Editing a nanobody against a TfoX N-terminal domain-containing protein

The target was a TfoX N-terminal domain-containing protein from Actinomycetes.

Target sequence: MVTEDERRVADASRERLAGLAGPFLSRPGVTWGRMFSTEGLGVRGKIFAVVTHVGDLMAKVPEARADELVADGKVTRMIMRGREMREWVVSPADADDAAWIALLDESYAYLDAITPGG

Starting nanobody, numbered sequentially along the chain: QVQLVESGGGLVQAGGSLRLSCAASGRILSVLDMGWYRQAPGKQRELVAAIYSSGSTEYGDFVKGRFTISRGNAKNTVYLQMNSLSVEDTAVYYCAALVLEPSDSGSRDPDFYFYWGQGTQVTVSS

Here is the predicted structure of the unmutated complex.
Amino acid sequence: MVTEDERRVADASRERLAGLAGPFLSRPGVTWGRMFSTEGLGVRGKIFAVVTHVGDLMAKVPEARADELVADGKVTRMIMRGREMREWVVSPADADDAAWIALLDESYAYLDAITPGG
Amino acid sequence: QVQLVESGGGLVQAGGSLRLSCAASGRILSVLDMGWYRQAPGKQRELVAAIYSSGSTEYGDFVKGRFTISRGNAKNTVYLQMNSLSVEDTAVYYCAALVLEPSDSGSRDPDFYFYWGQGTQVTVSS
């Protein structure tokens, strides 16, 4: 059940991401999507980063980079059905803007590189 | 390719009930968030109900306890039980889902996509 506090954090995170999204949305093929309490950015159809219903930022980065970010205490790995994902990491809602921008840049660069141009 | 297939819409008298269903089909690893939006003519699309991967739920303010969202055993199906319907509930109801799919590019992890259904009409007569 989504608590009132979780909704408040998620609303703030969505507004925050919207405030950071402009430079990304100006890039070719980058789109914004919103569904329920989840909002995110994609490149040519693939989502590279999303704000979750509890306000955290999930992003996909190369596994070696995920290893570094986890070791530095900056992110945790996304867990799906009890298994850690190799490339999906979670940055907490209380990470600063510089951390979120850096993660968004890395994730965009990765997904743009592996997603064929049209 | 993933599709969302809605069913259960139709015509019902005010005070009546309907049960909507939506099933996600295709090459799917997981359906994370799933739920319903609605859109009446001349109005903006609005949230009806969502069920999250955590099992948590969210409802639009207009629902006022009349509707209940639930997820099927396979987790790729969602239901909306709509009770005490009024003419103001008349709208096209759209299923929506955040879906995790196997990578199509050799990446070691799956990718996320947003999907919308084509919509099912609900008409409430007075």
């Amino acid at each position: 059940m989504v608590t009132e506090d979780e909704r408040r954090v998620a609303d703030a995170s969505r507004e925050r991401l919207a405030g950071l999204a402009g430079p990304f949305l100006s890039r070719p093929g980058v789109t914004w999507g919103r569904m329920f309490s989840t909002e995110g950015l994609g490149v040519r159809g693939k989502i590279f980063a999303v704000v979750t219903h509890v306000g955290d930022l999930m992003a996909k980065v190369p596994e070696a980079r995920a290893d570094e970010l986890v070791a530095d205490g900056k992110v945790t790995r996304m867990i799906m059905r009890g298994r850690e994902m190799r490339e999906w990491v979670v940055s907490p809602a209380d990470a600063d803007d510089a951390a979120w921008i850096a993660l968004l840049d890395e994730s965009y660069a990765y997904l743009d590189a592996i997603t064929p141009g049209g | 390719q993933v599709q969302l297939v809605e069913s259960g819409g139709g015509l019902v008298q005010a005070g009546g009930s309907l049960r909507l269903s939506c099933a996600a089909s295709g090459r799917i690893l997981s359906v994370l968030d799933m739920g319903w939006y609605r859109q009446a003519p001349g109005k903006q699309r609005e949230l009806v109900a969502a069920i999250y991967s955590s099992g948590s739920t969210e409802y639009g303010d207009f629902v006022k306890g009349r509707f209940t969202i639930s997820r099927g055993n396979a987790k790729n199906t969602v239901y909306l039980q709509m009770n005490s319907l009024s003419v103001e509930d008349t709208a096209v109801y759209y299923c929506a889902a955040l879906v995790l799919e196997p990578s199509d590019s050799g990446s070691r992890d799956p990718d996320f996509y947003f999907y919308w259904g084509q919509g099912t009409q609900v008409t409430v007569s007075s």

All structures and binding outcomes described here were computed predictions, and none was measured experimentally.

The first variant combined Leu29Phe in CDR1 with Ser56Ala in CDR2, and it was predicted to bind better than the starting design. Leu29 had only grazed target Arg81, whereas Phe29 hydrogen-bonded to it through the backbone. Ala56 kept the serine's contact with target Met1 but lost Val2. Elsewhere, binder Leu98 and Phe114 gained contacts with target Thr38 and Arg34, respectively. The loops may have seated more snugly, though neither edit could be credited alone. This variant became the template, the best design so far and the base for further edits.

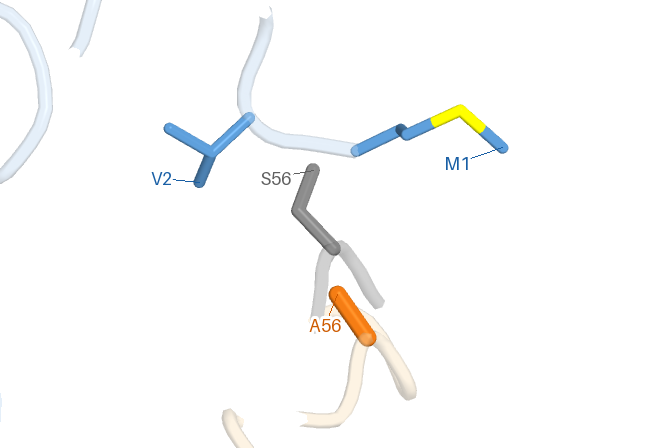
Ser56Ala beside target Met1 and Val2, with the old side chain in gray, the new one in orange and target residues in blue. Here and below, any dashes link polar atoms that lie close in one sampled model; some don't hold up in repeat predictions, and the text doesn't count them.

Ser30Asn in CDR1 and Tyr113Asn in CDR3 left predicted binding about the same. Asn30 lay against target Met80 and Arg81, where the serine had hardly reached the arginine. Asn113 gave up the tyrosine's packing against target Gly45 and Lys46, and the main-chain hydrogen bond between binder Phe112 and target Ile47 also went. Gains and losses may have cancelled, and the template stayed.

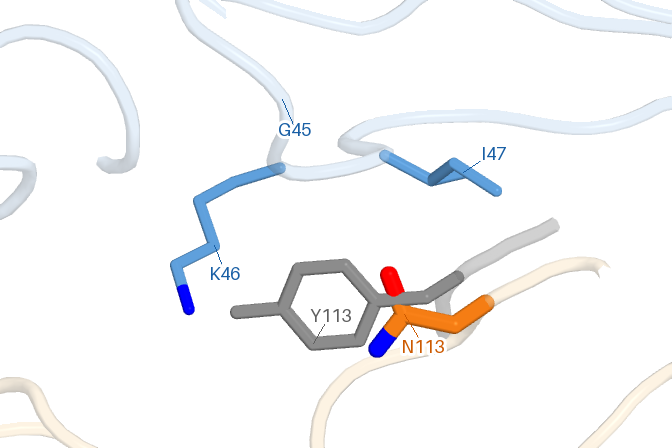
Tyr113Asn with target Gly45, Lys46 and Ile47.

With Asp33Asn in CDR1 and Ser53Tyr and Ser54Asp in CDR2, the modelled interface improved. Neither serine had held a steady contact. Now the Tyr53 ring rested on target His53 and Met58, and Asp54 hydrogen-bonded to the same histidine. Asn33 stayed against target Phe36 and restored a hydrogen bond to target Thr38 seen in the starting design. Putting two idle positions to work was a plausible source of the gain, and all three edits entered the template.

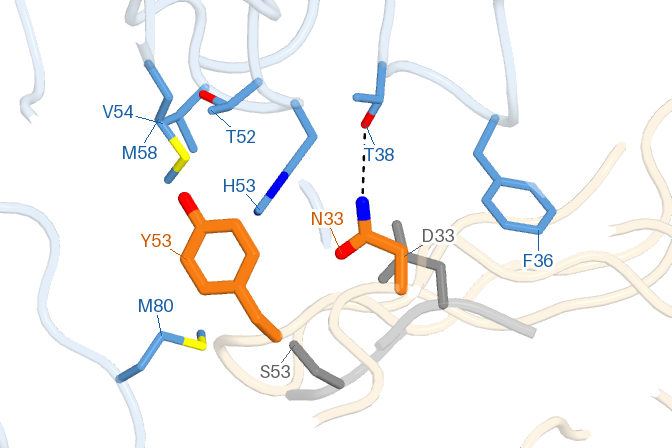
Asp33Asn and Ser53Tyr among target residues including Phe36, Thr38, His53 and Met58.

Asp54Leu in CDR2, with Asp104Tyr and Asp111Trp in CDR3, gave a large predicted loss. Leu54 could not keep the hydrogen bond to target His53, and Tyr104 lost the salt bridge to target Lys46. Neither found another partner. Trp111 packed against target Lys46, Leu111, Ile114 and Thr115, but forfeited the aspartate's salt bridges to Lys46 and Lys60. Added hydrophobic surface apparently did not repay the removal of three carboxylates from polar partners, and the edits were dropped.

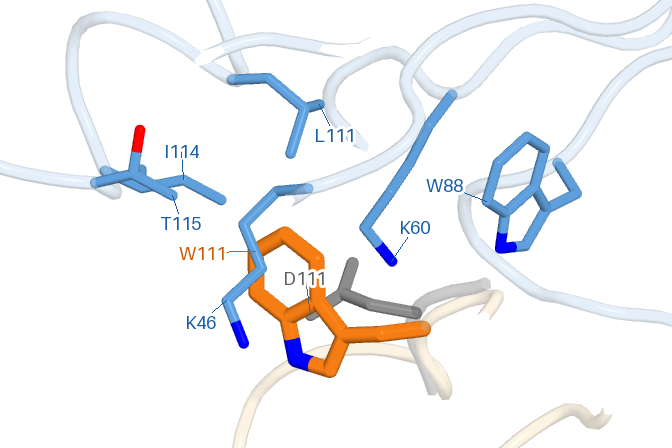
Asp111Trp with target Lys46, Lys60, Trp88, Leu111, Ile114 and Thr115.

Phe29Val in CDR1 and Tyr52Phe in CDR2 were predicted to diminish binding. In the template, Phe29 lay across target Arg81 and Met85 as well as making its backbone hydrogen bond, and the shorter valine lost all of this. Phe52 kept the ring contacts with target Val2, Phe36 and His53, but lacked the hydroxyl that had bonded to the backbone of target Ser37. Either loss could have mattered, and neither edit was kept.

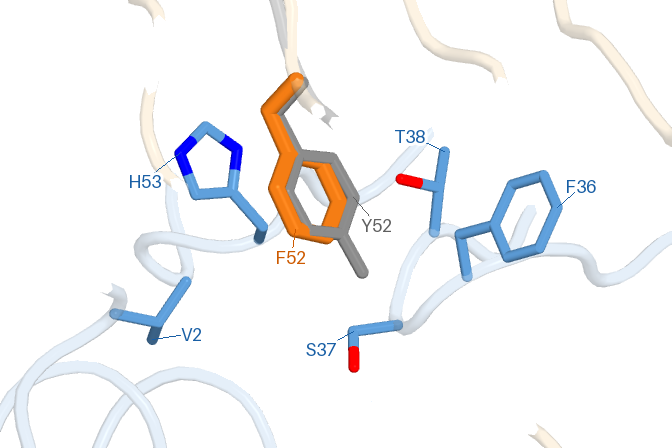
Tyr52Phe with target Val2, Phe36, Ser37, Thr38 and His53.

The variant with Phe29Asp in CDR1 and Asp111Glu in CDR3 was predicted to bind about as well as the template, which was retained. Asp29 lost the phenylalanine's contacts but, unlike valine, found a replacement in a salt bridge to target Arg83. Glu111 still bridged to target Lys60, although it now only packed against Lys46. A longer side chain seemed acceptable there when it kept the negative charge.

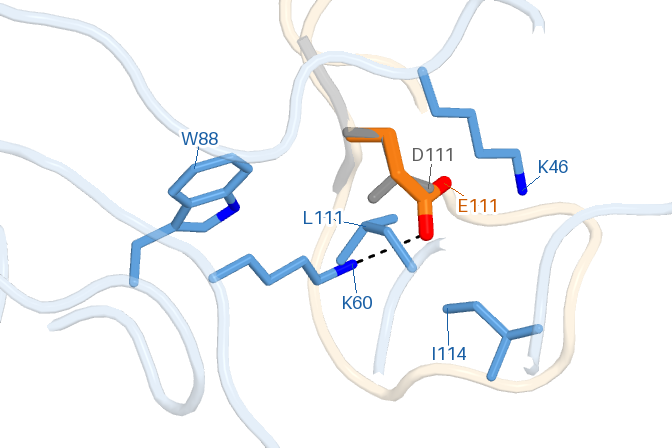
Asp111Glu near target Lys46, Lys60 and Trp88.

The pairing of Tyr52Trp in CDR2 with Asp109Val in CDR3 made the modelled interface deteriorate sharply. Asp109 had nestled along the target stretch from Met85 to Trp88, hydrogen-bonding to the backbone of Arg86, Glu87 and Trp88. Valine has no side-chain acceptor and merely leaned on target Lys60 and Glu87. Trp52 traded target Val2 and Phe36 for packing on Ser37 and Thr38, and lost the tyrosine's hydrogen bond. The aspartate's network looked the greater loss, but the two effects were not separated. The template stood.

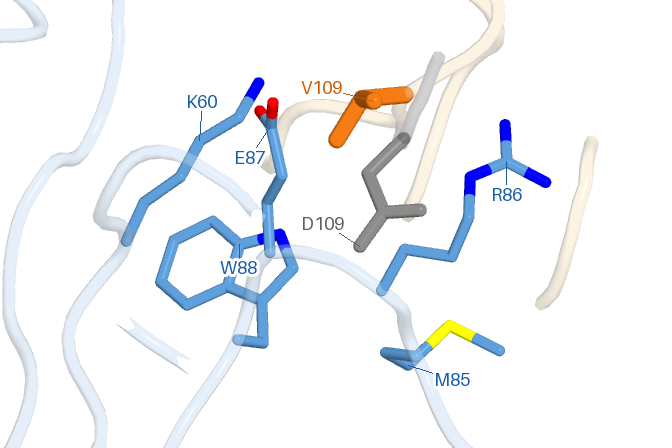
Asp109Val with target Lys60 and the stretch from Met85 to Trp88.

Tyr53Val in CDR2 and Phe112Tyr in CDR3 brought a predicted loss and were discarded. Val53 touched target Met80 in place of His53 and Met58. Tyr112 kept the phenylalanine's contacts with target Ile47, Met78 and Trp88 and added Met58, so its contacts did not explain the result. The cost may have come from removing the ring at binder position 53, or from placing a hydroxyl among nonpolar side chains.

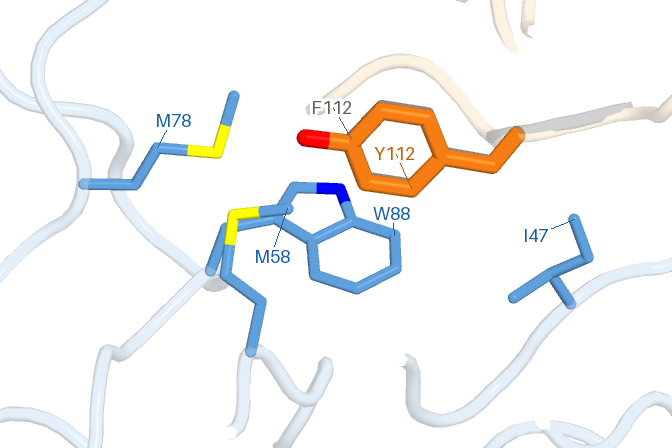
Phe112Tyr with target Ile47, Met58, Met78 and Trp88.

A variant carrying Leu100Trp, Asp111Tyr and Phe112Lys, all in CDR3, was predicted to bind far worse. Trp100 spread beyond the leucine's contact with target Met80 onto Met58, Met78 and Trp88, and the nanobody shifted on the target. Tyr111 lost both lysine salt bridges, while Lys112 made no lasting contact. A charged side chain probably suited that hydrophobic patch poorly, although the shift made blame hard to divide. None of the edits was carried forward.

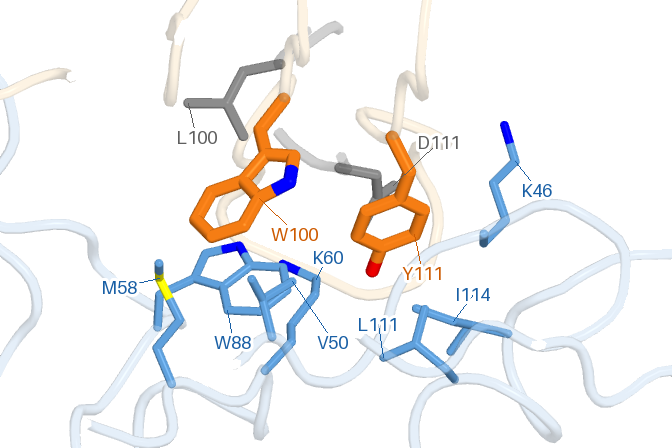
Leu100Trp and Asp111Tyr among target residues including Lys46, Met58, Lys60 and Trp88.

Leu32Phe in CDR1 and Phe112Ala in CDR3 were predicted to boost binding. Leu32 had touched only target Met80, whereas Phe32 also reached Thr38, Thr52, Met58 and Met78. Ala112 relinquished target Met78 but kept Ile47 and Trp88, along with the main-chain bond to Ile47. One reading was that a ring arriving from CDR1 took over part of the patch as a ring left from CDR3. The salt bridge from binder Asp104 to target Lys46 disappeared, which suggested it was dispensable. Both edits joined the template.

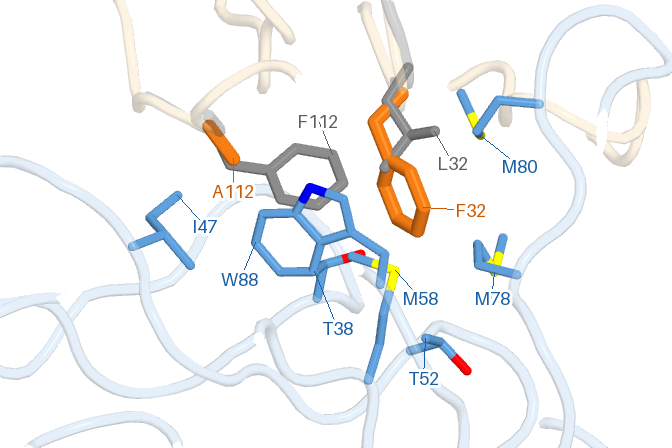
Phe112Ala and Leu32Phe with target Thr38, Ile47, Thr52, Met58, Met78, Met80 and Trp88.

Ala50Val in CDR2 and Tyr113Glu in CDR3 made no clear difference to predicted binding. Val50 sat against target Phe36 as the alanine had. Glu113 kept the tyrosine's packing and formed a salt bridge to target Lys46, as did binder Glu101, but binder Arg108 lost its bridge to target Glu63. Extra charge pairing at this lysine seemed to offer little net benefit, and the template was unchanged.

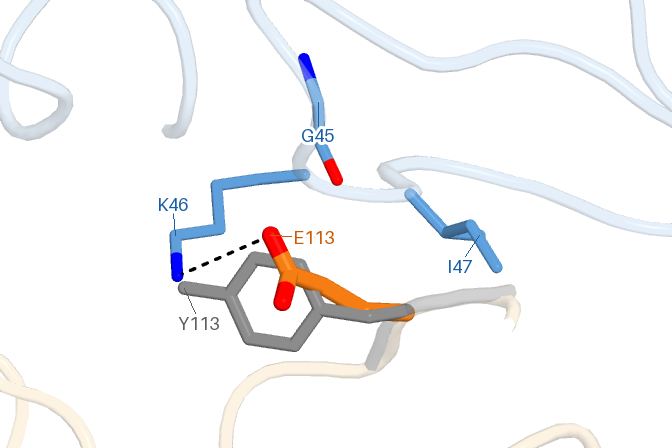
Tyr113Glu with target Gly45, Lys46 and Ile47.

With Asn33Gly in CDR1 and Phe114Leu in CDR3, the modelled interface deteriorated. Glycine lost the asparagine's hydrogen bonds to target Thr38 and the Met35 backbone, and scarcely met Phe36. Leu114 held target Gly33, Met35 and Ile47 but not Arg34, and binder Leu98 came away from target Thr38 and Ile47. Shrinking both side chains probably loosened the fit around this target loop, and the edits were set aside.

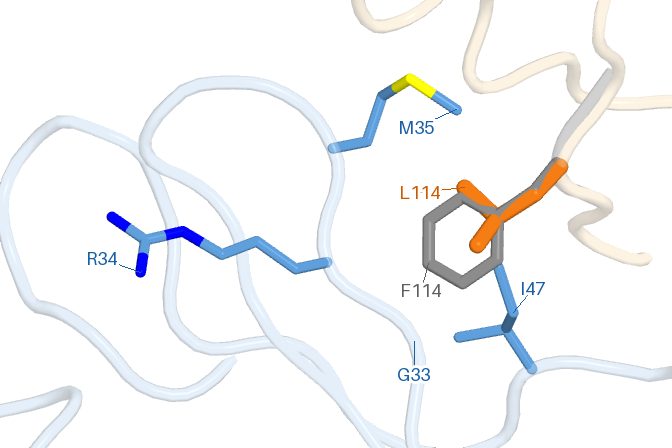
Phe114Leu with target Gly33, Arg34, Met35 and Ile47.

Phe32Met in CDR1 with Tyr113Ile in CDR3 was predicted to be roughly neutral, so the template remained. Met32 retained only target Met58 and Met80, and Ile113 just brushed target Gly45 and Ile47 where the tyrosine had packed on Gly45 and Lys46. The thinner contacts did not explain the unchanged outcome, and they cautioned against crediting the earlier gain to the reach of Phe32 alone.

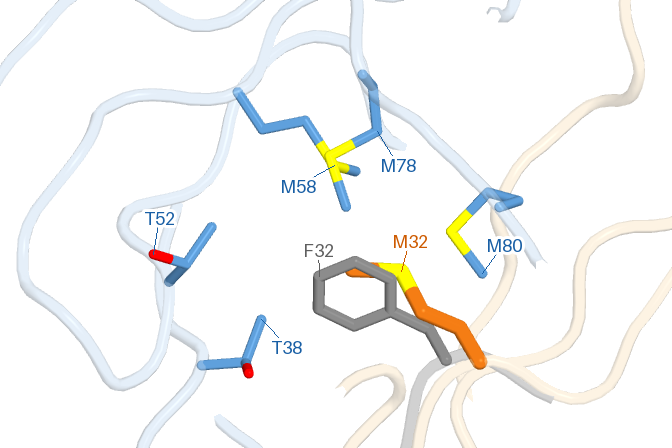
Phe32Met with target Thr38, Thr52, Met58, Met78 and Met80.

After Ser105Trp and Tyr115Lys in CDR3, the modelled interface was neither clearly better nor worse. Trp105 rested on target Pro116 instead of Ile114, and Lys115 skimmed target Met35 just as the tyrosine had. Both positions appeared peripheral enough to accept very different side chains. Neither edit was adopted.

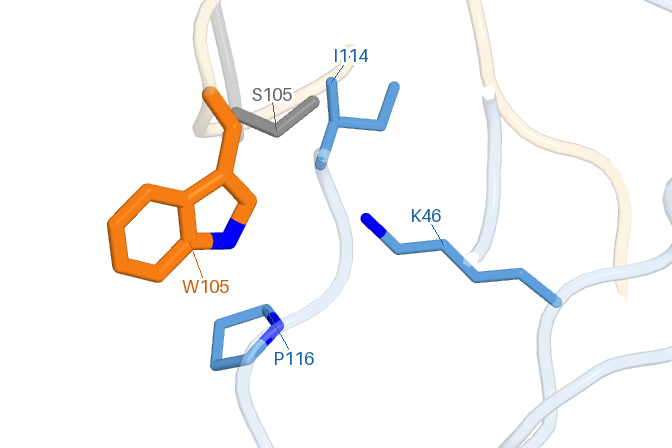
Ser105Trp with target Lys46, Ile114 and Pro116.

Ser107Pro and Tyr115Phe, both in CDR3, left predicted binding level with the template and were not kept. Proline gave up the serine's hydrogen bonds to target Lys60 and Glu87, but its backbone bonded to target Arg86, and binder Arg108 gained packing on target Ile114. These new contacts may have compensated. Phe115 remained at the fringe of target Met35.

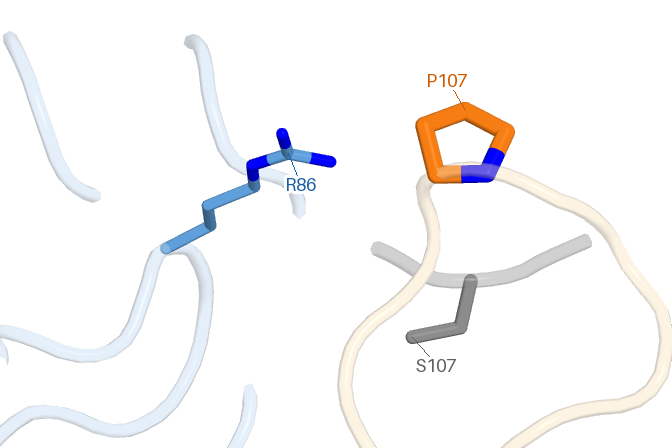
Ser107Pro beside target Arg86, with the old binder laid onto the new pose.

The best design overall carried Leu29Phe, Leu32Phe, Asp33Asn, Ser53Tyr, Ser54Asp, Ser56Ala and Phe112Ala. It was predicted to bind far better than the starting nanobody, and its interface was modelled with confidence.

Final sequence: QVQLVESGGGLVQAGGSLRLSCAASGRIFSVFNMGWYRQAPGKQRELVAAIYYDGATEYGDFVKGRFTISRGNAKNTVYLQMNSLSVEDTAVYYCAALVLEPSDSGSRDPDAYFYWGQGTQVTVSS

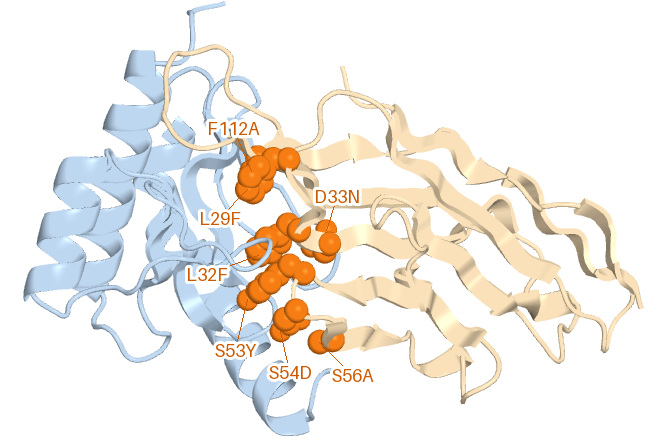
The whole final complex, with the target in pale blue, the binder in pale orange and side chains that differ from the start as orange spheres.

Taken together, the predictions favored a binder that covered two hydrophobic areas. Target Met35 and Phe36 were enclosed by binder Tyr37, Leu47, Ala50, Tyr52, Ala96, Phe114 and Trp116, several of which were never edited. The patch around target Met58, Met78 and Met80 suited phenylalanine or methionine at binder position 32, alongside Tyr53 and a small Ala112. At binder position 29, the favored side chains reached the neighboring arginine-bearing loop, either by packing or by charge.

Around those areas, the predictions favored specific polar groups on the binder: Asn33 toward target Thr38, the Tyr52 hydroxyl toward Ser37, Asp54 toward His53, Asp109 against the backbone of Arg86 and Glu87, and an acid at position 111 facing Lys60. Binder positions 105, 113 and 115 were permissive. Tyrosine or lysine at 112 and glycine at 33 appeared only in predicted losses, always with other edits. The clearest thing to avoid was replacing binder Asp109 or Asp111 with a hydrophobic or aromatic residue, since every large predicted loss included such an edit.